Side-chain swaps in a minibinder against a Brachyspira DUF86 protein

The target is a DUF86 domain-containing protein from Brachyspira: MKRSDNYLINDIKESIKSIEEYLSELKNKENFLSNRRMQKLMIYEIIMIGEAAAKISIETKNNYQNINWREISDMRNFLIHEYYEVSNNIIWETANKDIPKLKENIYSIKTE

The starting design is an 83-residue minibinder: MDKEILKKVEKMLSDFEAFNKLSDEQKKFVVEQMATIVENALKGKPINPGFQQMLLNIFKKKIGVEFDTFEELRDYVVKKALE

A model of the two together, with the target as the first chain:
């Protein structure tokens, strides 16, 4: 595994941890929908995950095809290009349903 | 991305007036997003729930057609891409 891929995978793990901390602080969807600061923080972390995933080498992506690399990078594209079209309901669902699946797969990748 | 899938998806989308009015950059973005639906379906790879909602929203906003479920959108796009 390339050294740069190790940094990128660790960046993804860091952002997943941040998302988990935000979800724990919020406790429920209603609190998220009423908290503009947390909404921006959540969007930022999801964008960071997508940016790191887009930069991971083809070799590593091929070795870990259980991870939907294109979907992850496309989440960032939606948030960057369609920010006003992406509701906070969609962000909440992404954080609660999509990120835990990514966590299971990304944490199976051994970094050094 | 499979070039044949991209061509078939773009051909399908070109039937919609709203798509034809998009910028070249926006057309490319929408074609690629719909093609992802086809590629994942052919590979038997599920699409995560949050991303499903993003794809539904893009089709509604950019093409002007609202599907009730992601499954309906997927079935439509896959059918058209394989014709």
């Amino acid at each position: 595994m390339k050294r740069s891929d190790n940094y990128l995978i660790n960046d993804i793990k860091e952002s997943i941890k941040s998302i988990e901390e935000y979800l724990s602080e919020l406790k429920n969807k209603e609190n998220f929908l009423s908290n503009r600061r947390m909404q921006k923080l959540m969007i930022y972390e999801i964008i960071m995950i997508g940016e790191a995933a887009a930069k991971i080498s083809i070799e590593t992506k091929n070795n870990y095809q259980n991870i939907n690399w294109r979907e992850i990078s496309d989440m960032r594209n939606f948030l960057i290009h369609e920010y006003y079209e992406v509701s906070n309901n969609i962000i909440w669902e992404t954080a609660n349903k999509d990120i835990p699946k990514l966590k299971e797969n990304i944490y199976s990748i051994k970094t050094e | 991305m499979d070039k044949e899938i991209l061509k078939k998806v773009e051909k399908m989308l070109s039937d919609f007036e709203a798509f034809n009015k998009l910028s070249d950059e926006q057309k490319k973005f929408v074609v690629e997003q719909m093609a992802t639906i086809v590629e994942n379906a052919l590979k038997g790879k599920p699409i995560n729930p949050g991303f499903q909602q993003m794809l539904l929203n893009i089709f509604k906003k950019k093409i002007g057609v609202e599907f009730d479920t992601f499954e309906e959108l997927r079935d439509y796009v896959v059918k058209k891409a394989l014709e």

The site is a mostly helical surface of the target. It includes the nonpolar residues Ile72, Met75, Phe78, Val86 and Ile90, along with the acidic Glu71, Asp74, Glu82, Glu85 and Asp98. All structures and binding effects described here are computed estimates that still require experimental testing. Each variant is built on the running best and compared with it, beginning with the starting design, which has no reliable modelled position on the target.

With Phe29→Glu + Lys43→Asn, both in the binder's third helix, predicted affinity falls. The swaps replace an aromatic ring with an acid and remove a positive charge. Neither design docks convincingly, so contacts cannot explain the difference, and the starting design is retained.

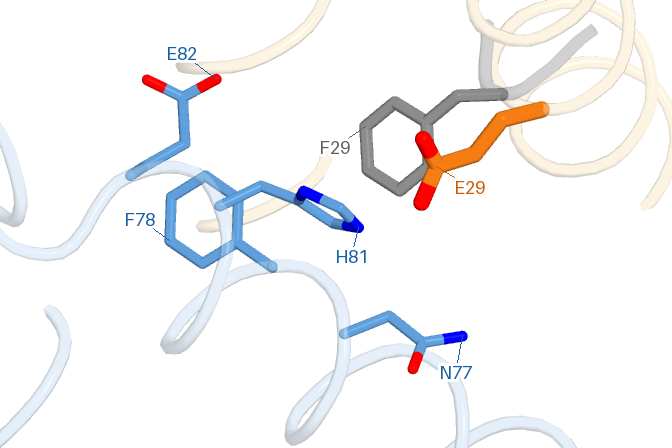
Phe29→Glu is shown with the old side chain in gray, the new one in orange, and target Asn77, Phe78, His81 and Glu82 in blue. In every panel, a dashed line is a polar contact in that particular model; some don't hold up in repeat predictions, and the text doesn't count them.

Gln33→Arg + Phe51→Tyr + Met54→Leu is predicted to be helpful and becomes the running best. A defined complex now appears. Arg33, in the binder's third helix, forms a salt bridge with target Asp74. In the fourth helix, Tyr51 lies against target Glu71 and Asp74, hydrogen-bonds to Asp74 and makes a backbone hydrogen bond to Asp98, while binder Leu54 rests on target Met75 and Phe78. Hydrogen-bond donors thus meet acids and a hydrocarbon meets a nonpolar patch, although no single swap can be credited.

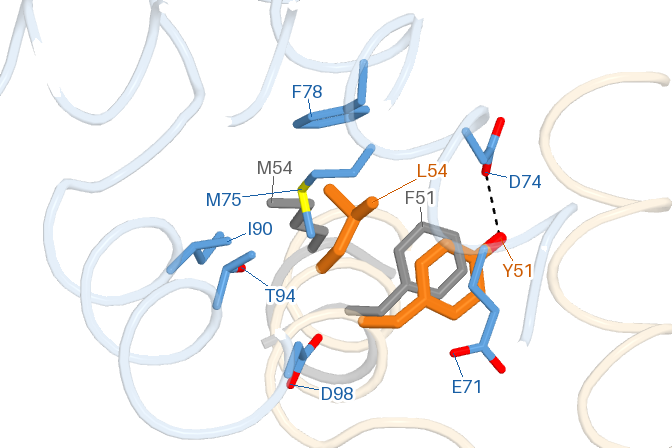
Phe51→Tyr and Met54→Leu appear among target Glu71, Asp74, Met75, Phe78 and Asp98.

Ile47→Phe + Tyr51→Lys makes predicted affinity fall sharply. Ile47, in a binder loop, only grazes target Glu71, whereas binder Tyr51 supplies both packing and hydrogen bonds. The variant has no dependable pose. Loss of the tyrosine is the likelier cause, but the bulkier loop residue may contribute.

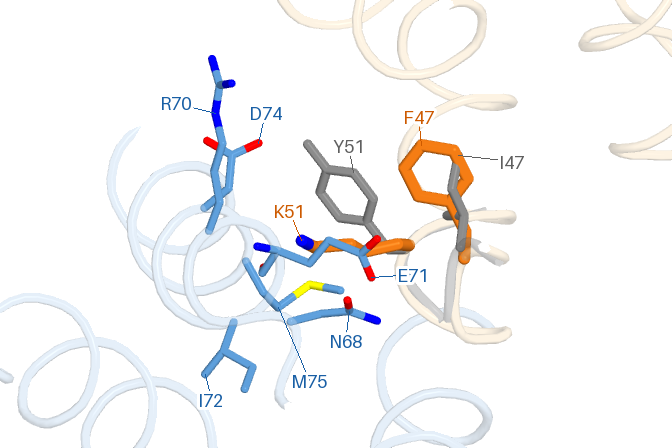
Ile47→Phe and Tyr51→Lys are laid onto the earlier pose beside target Asn68, Glu71, Asp74 and Met75.

Lys62→Tyr is predicted to be harmless but no improvement, and is not carried forward. The lysine's salt bridge from the fourth helix to target Glu82 gives way to a glancing tyrosine contact. Binder Lys61 picks up a bridge to the same acid, which may compensate, and contact with target Ile90 passes from binder Asn57 to Gln53.

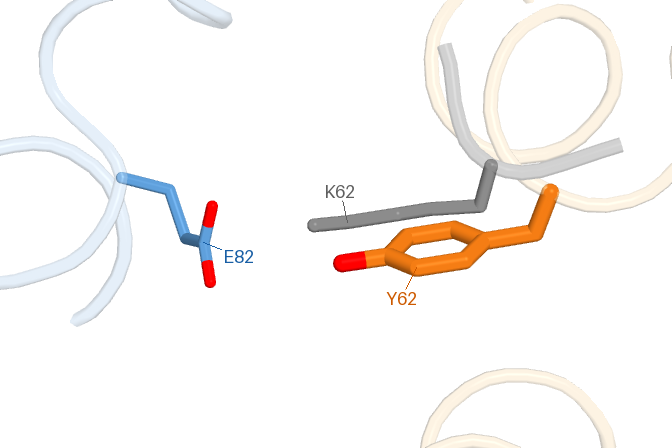
Lys62→Tyr is shown next to target Glu82.

Tyr51→Ile is predicted to be very harmful. The binder no longer settles into a credible position, and this time the effect belongs to position 51 alone. Isoleucine is hydrophobic but has neither the flat ring that lies along target Glu71 and Asp74 nor a hydroxyl to offer Asp74, which suggests that nonpolar bulk is insufficient here.

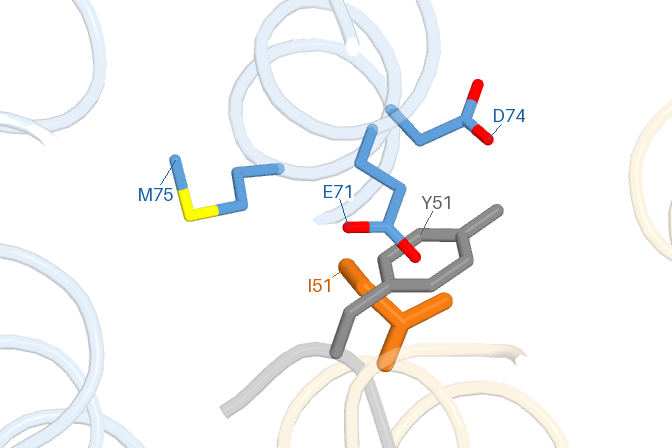
Tyr51→Ile is shown with target Glu71, Asp74 and Met75.

With Glu25→Lys + Phe29→Thr, predicted affinity rises, and both third-helix swaps enter the running best. Position 25 makes no lasting target contact before or after. Thr29 gives up the phenylalanine's contact with target Phe78, against which binder Arg33 now packs, and binder Lys61 stops packing against target Glu85. More room for the arginine, or a more positive binder facing an acidic site, could account for the gain; the variant does not separate these possibilities.

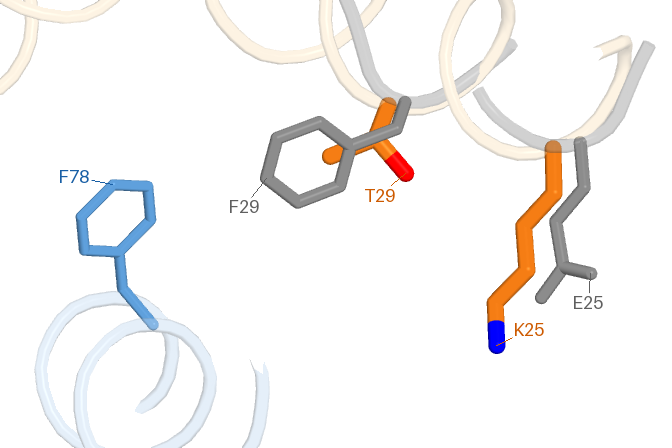
Glu25→Lys and Phe29→Thr are drawn with target Phe78.

For Arg33→Asp + Tyr51→Lys + Leu54→Lys, predicted affinity falls steeply, and no trustworthy complex is modelled. An acid replaces the arginine that bridged target Asp74 and Glu82, the tyrosine ring is gone, and a charge replaces the leucine that covered target Met75, Phe78 and Ile90. Each is a plausible mismatch, and their shares of the loss are unknown.

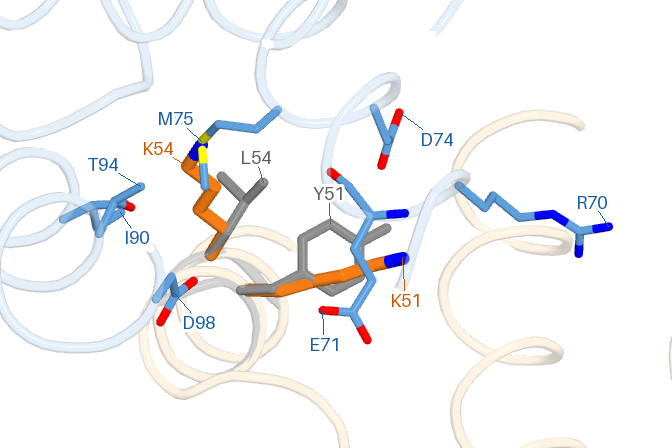
Tyr51→Lys and Leu54→Lys are superimposed on the earlier pose near target Glu71, Asp74, Met75 and Ile90.

Asn48→Tyr + Tyr51→Asn is predicted to be strongly harmful. In the binder loop, Tyr48 keeps the backbone hydrogen bond to target Glu71 and spreads onto Ile72, Met75, Lys101 and Leu102. Binder Asn51 hydrogen-bonds to target Glu71 and touches Phe78, but lacks the tyrosine's bonds to Asp74 and Asp98. The salt bridge from binder Glu39 to target Arg70 also disappears. Wider packing by the loop apparently fails to offset these losses.

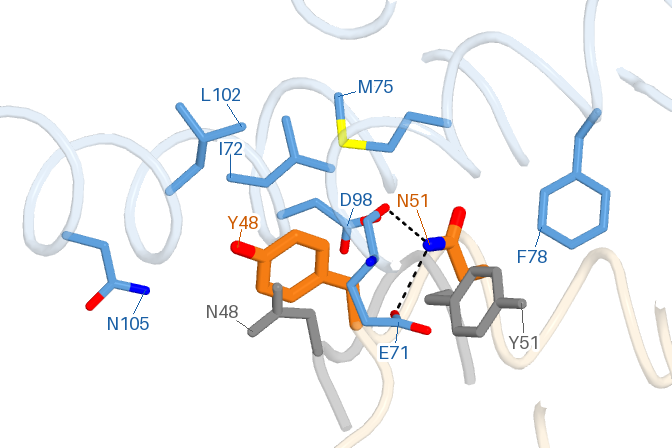
Asn48→Tyr and Tyr51→Asn appear with target Glu71, Ile72, Met75, Phe78 and Asp98.

Lys62→Ile brings a large fall in predicted affinity. In the running best the lysine pairs with target Glu85; with isoleucine, the binder's placement becomes uncertain. The lost salt bridge is an incomplete explanation, since uncharged tyrosine was tolerated here in an earlier background. Isoleucine's branching close to the backbone may suit this helix position poorly, but the contacts do not settle it.

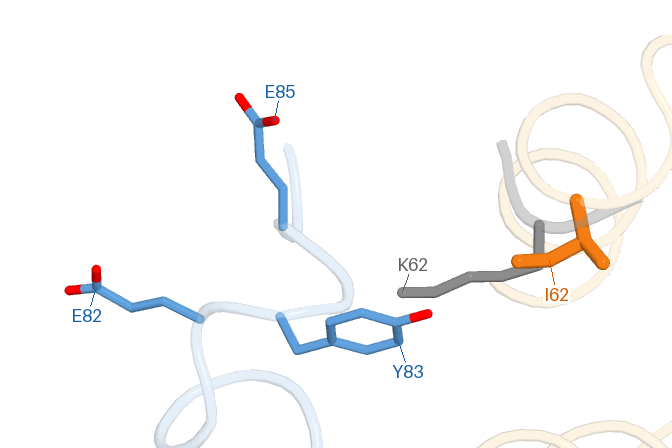
Lys62→Ile is shown near target Glu82, Tyr83 and Glu85.

Met1→Trp + Gly50→Ile + Gln53→Trp is predicted to be highly harmful and leaves no clear docking mode. Beforehand, binder Met1 just brushes target Arg70, and binder Gln53 does the same at target Ile90 and Glu93. Binder Gly50 comes close enough for a backbone hydrogen bond to target Asp98. A side chain there might obstruct that approach, though either tryptophan could also be responsible.

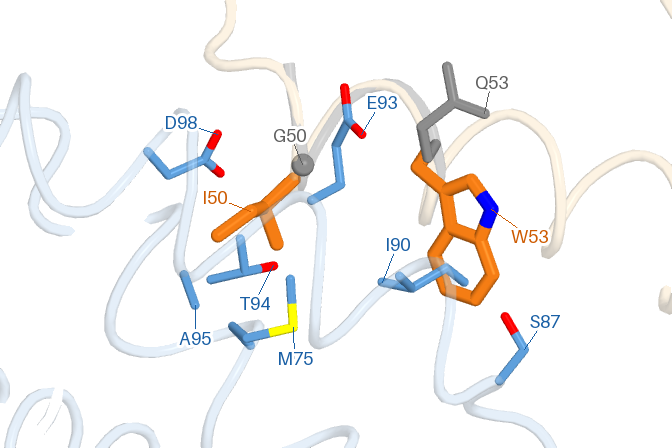
Gly50→Ile and Gln53→Trp are placed on the earlier pose beside target Ile90, Glu93, Thr94 and Asp98.

With Asn48→Met, predicted affinity rises sharply, giving a new running best. The loop residue keeps its backbone hydrogen bond to target Glu71 and its contact with Asp98, while trading the asparagine's other hydrogen bond for packing against target Asn68, Glu71 and Ile72. A longer, flexible, nonpolar side chain probably fills this space better. Binder Asn40 now hydrogen-bonds to target Glu71, and binder Met1 and Pro49 gain packing with target Arg70 and Glu93, respectively. The improvement comes despite the loss of binder Lys62's bridge to target Glu85.

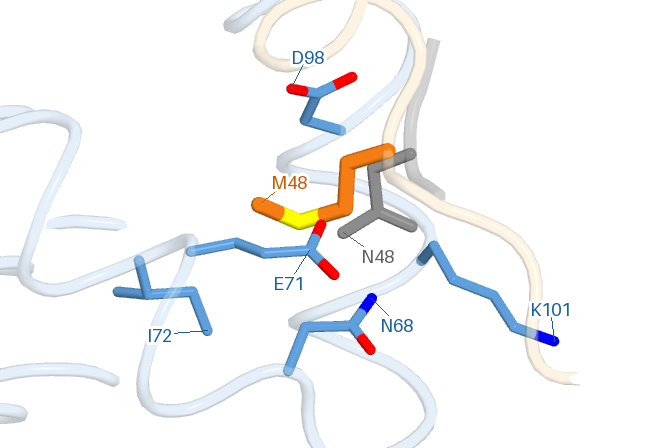
Asn48→Met is shown among target Asn68, Glu71, Ile72, Asp98 and Lys101.

Leu54→Met leaves predicted affinity essentially unchanged, so leucine stays. Methionine still covers target Met75 and Phe78 but lets go of Val86 and Ile90, and binder Asn57 takes up contact with the latter. A nonpolar side chain of similar size seems to serve about equally well.

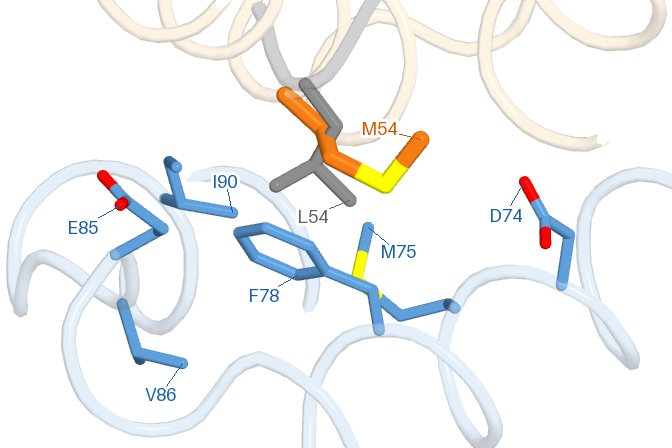
Leu54→Met is drawn with target Met75, Phe78, Val86 and Ile90.

Leu54→Trp is predicted to be harmful. The indole retains target Phe78, Val86 and Ile90, reaches Leu79 and Ile91, and hydrogen-bonds to Thr94. However, it loses target Met75, which both leucine and methionine touch, and binder Pro49 parts from target Glu93. Fit against the patch may therefore matter more than reach.

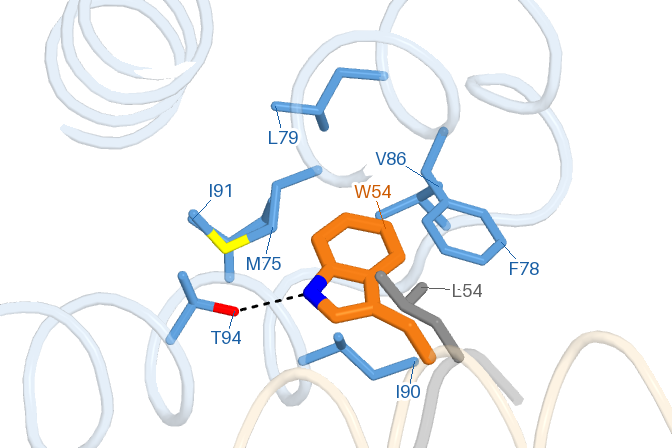
Leu54→Trp appears among target Met75, Phe78, Leu79, Ile90, Ile91 and Thr94.

After Arg33→Gly, predicted affinity falls heavily. Arginine packs against target Asp74 and Phe78 and forms salt bridges with Asp74 and Glu82, whereas glycine hardly reaches the surface. A new hydrogen bond from binder Gln26 to target Glu82 does not make up the difference. This single swap points to a major role for the long cationic side chain, although glycine may also loosen the helix.

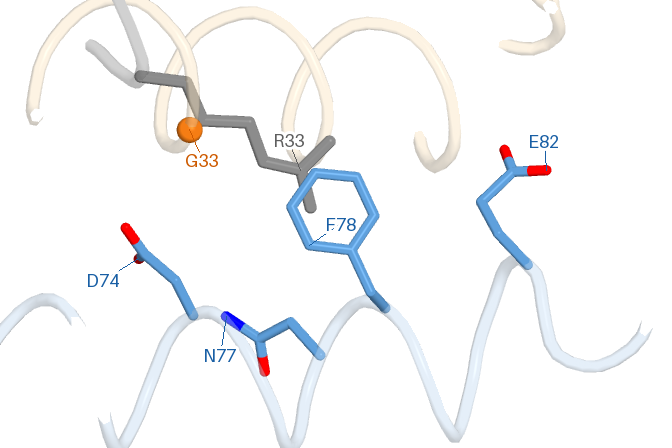
Arg33→Gly is shown with target Asp74, Asn77, Phe78 and Glu82.

Pro49→Ile + Tyr51→Asn is predicted to be very harmful. At the start of the binder's fourth helix, Ile49 keeps proline's contact with target Lys97 and exchanges Glu93 for packing and a backbone hydrogen bond at Asp98. Binder Asn51 again bonds to target Glu71 rather than Asp74, and binder Arg33 also loses its hold on that aspartate. Both variants containing Asn51 fare badly, which implicates that swap without isolating it.

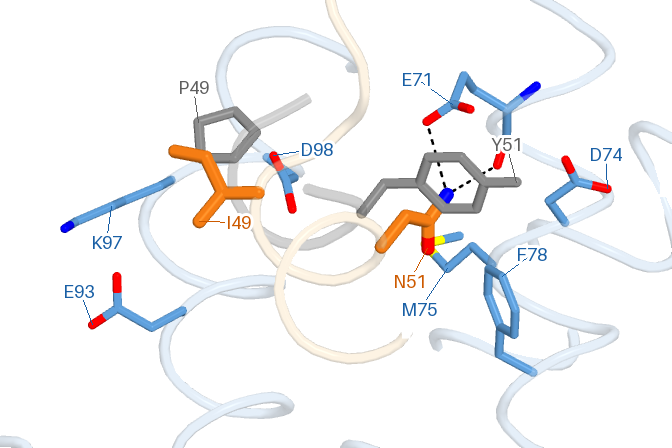
Pro49→Ile and Tyr51→Asn are drawn beside target Glu71, Asp74, Glu93, Lys97 and Asp98.

With Met48→Ser + Leu54→Lys, predicted affinity falls a long way and the binder cannot be placed reliably. Serine is probably too short to reproduce methionine's packing around target Ile72, and lysine would bring a charge to the nonpolar patch at target Met75 and Phe78. Either or both could drive the loss.

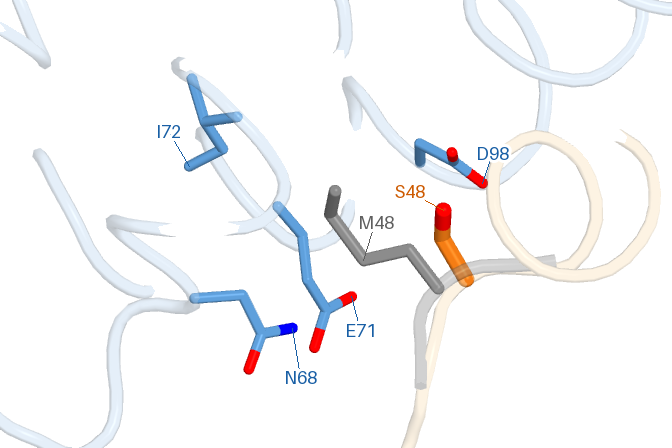
Met48→Ser is overlaid on the earlier pose with target Asn68, Glu71, Ile72 and Asp98.

Arg33→His + Lys61→Gln is predicted to be severely harmful, with no well-defined complex. Histidine is shorter than arginine and mostly uncharged, making it an unlikely substitute at target Asp74 and Glu82. Glutamine cannot form the salt bridge that binder Lys61 makes with target Glu85. The result is consistent with a need for positive charge opposite these acids.

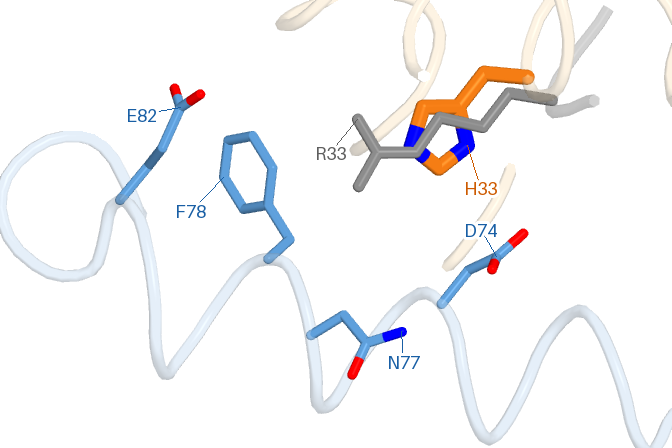
Arg33→His is shown near target Asp74, Asn77, Phe78 and Glu82.

Gly50→Val + Ile58→Val makes predicted affinity fall sharply, and the binder shifts on the target. Val50 meets target Met75, Phe78, Leu79 and Ile90 in place of glycine's backbone bond to Asp98. The shorter Val58 loses contact with target Phe78, and binder Arg33 no longer packs against target Asp74 or Phe78. As with the variant containing Ile50, crowding at position 50 is a reasonable but unisolated explanation.

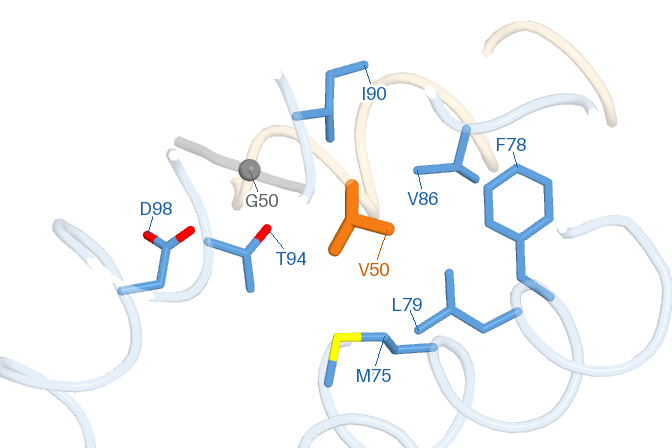
Gly50→Val appears with target Met75, Phe78, Leu79, Ile90 and Asp98.

The best design overall carries Glu25→Lys + Phe29→Thr + Gln33→Arg + Asn48→Met + Phe51→Tyr + Met54→Leu. It has a confidently modelled interface and a predicted affinity far above that of the start. Its sequence is: MDKEILKKVEKMLSDFEAFNKLSDKQKKTVVERMATIVENALKGKPIMPGYQQLLLNIFKKKIGVEFDTFEELRDYVVKKALE

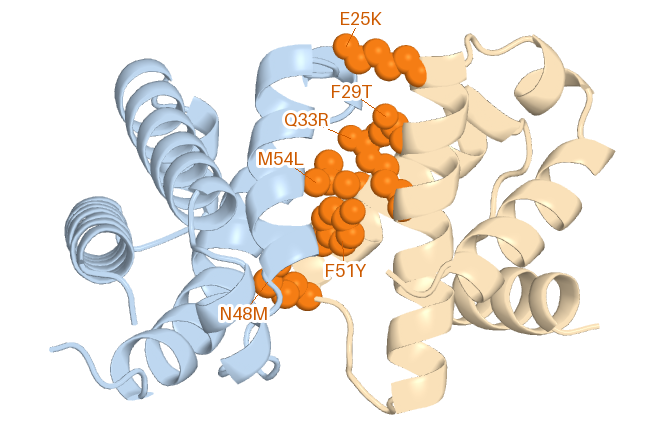
The whole final complex shows the target in pale blue and the binder in pale orange, with side chains that differ from the start as orange spheres.

The predictions favor a binder that engages target Asp74 from both its third and fourth helices. At binder position 33, that means a long, positive arginine, which also reaches target Glu82 and lies against Phe78. At position 51, it means tyrosine, combining a ring for packing with a hydroxyl for hydrogen bonding. Medium-sized nonpolar side chains are favored nearby: methionine at binder position 48 against target Ile72, and leucine or methionine at 54 against target Met75 and Phe78.

Less directly, the predictions support keeping binder Gly50 close to target Asp98, keeping binder Lys61 opposite target Glu85, and pairing Lys25 with Thr29 on the binder. They disfavor shortening or neutralizing Arg33, replacing Tyr51 with a nonaromatic residue, and placing tryptophan at 54 or isoleucine at 62. Combined swaps also caution against a charge at 54 and branched side chains at 50. Across these variants, predicted affinity appears to depend more on matching size and chemistry at the central positions than on touching more of the target.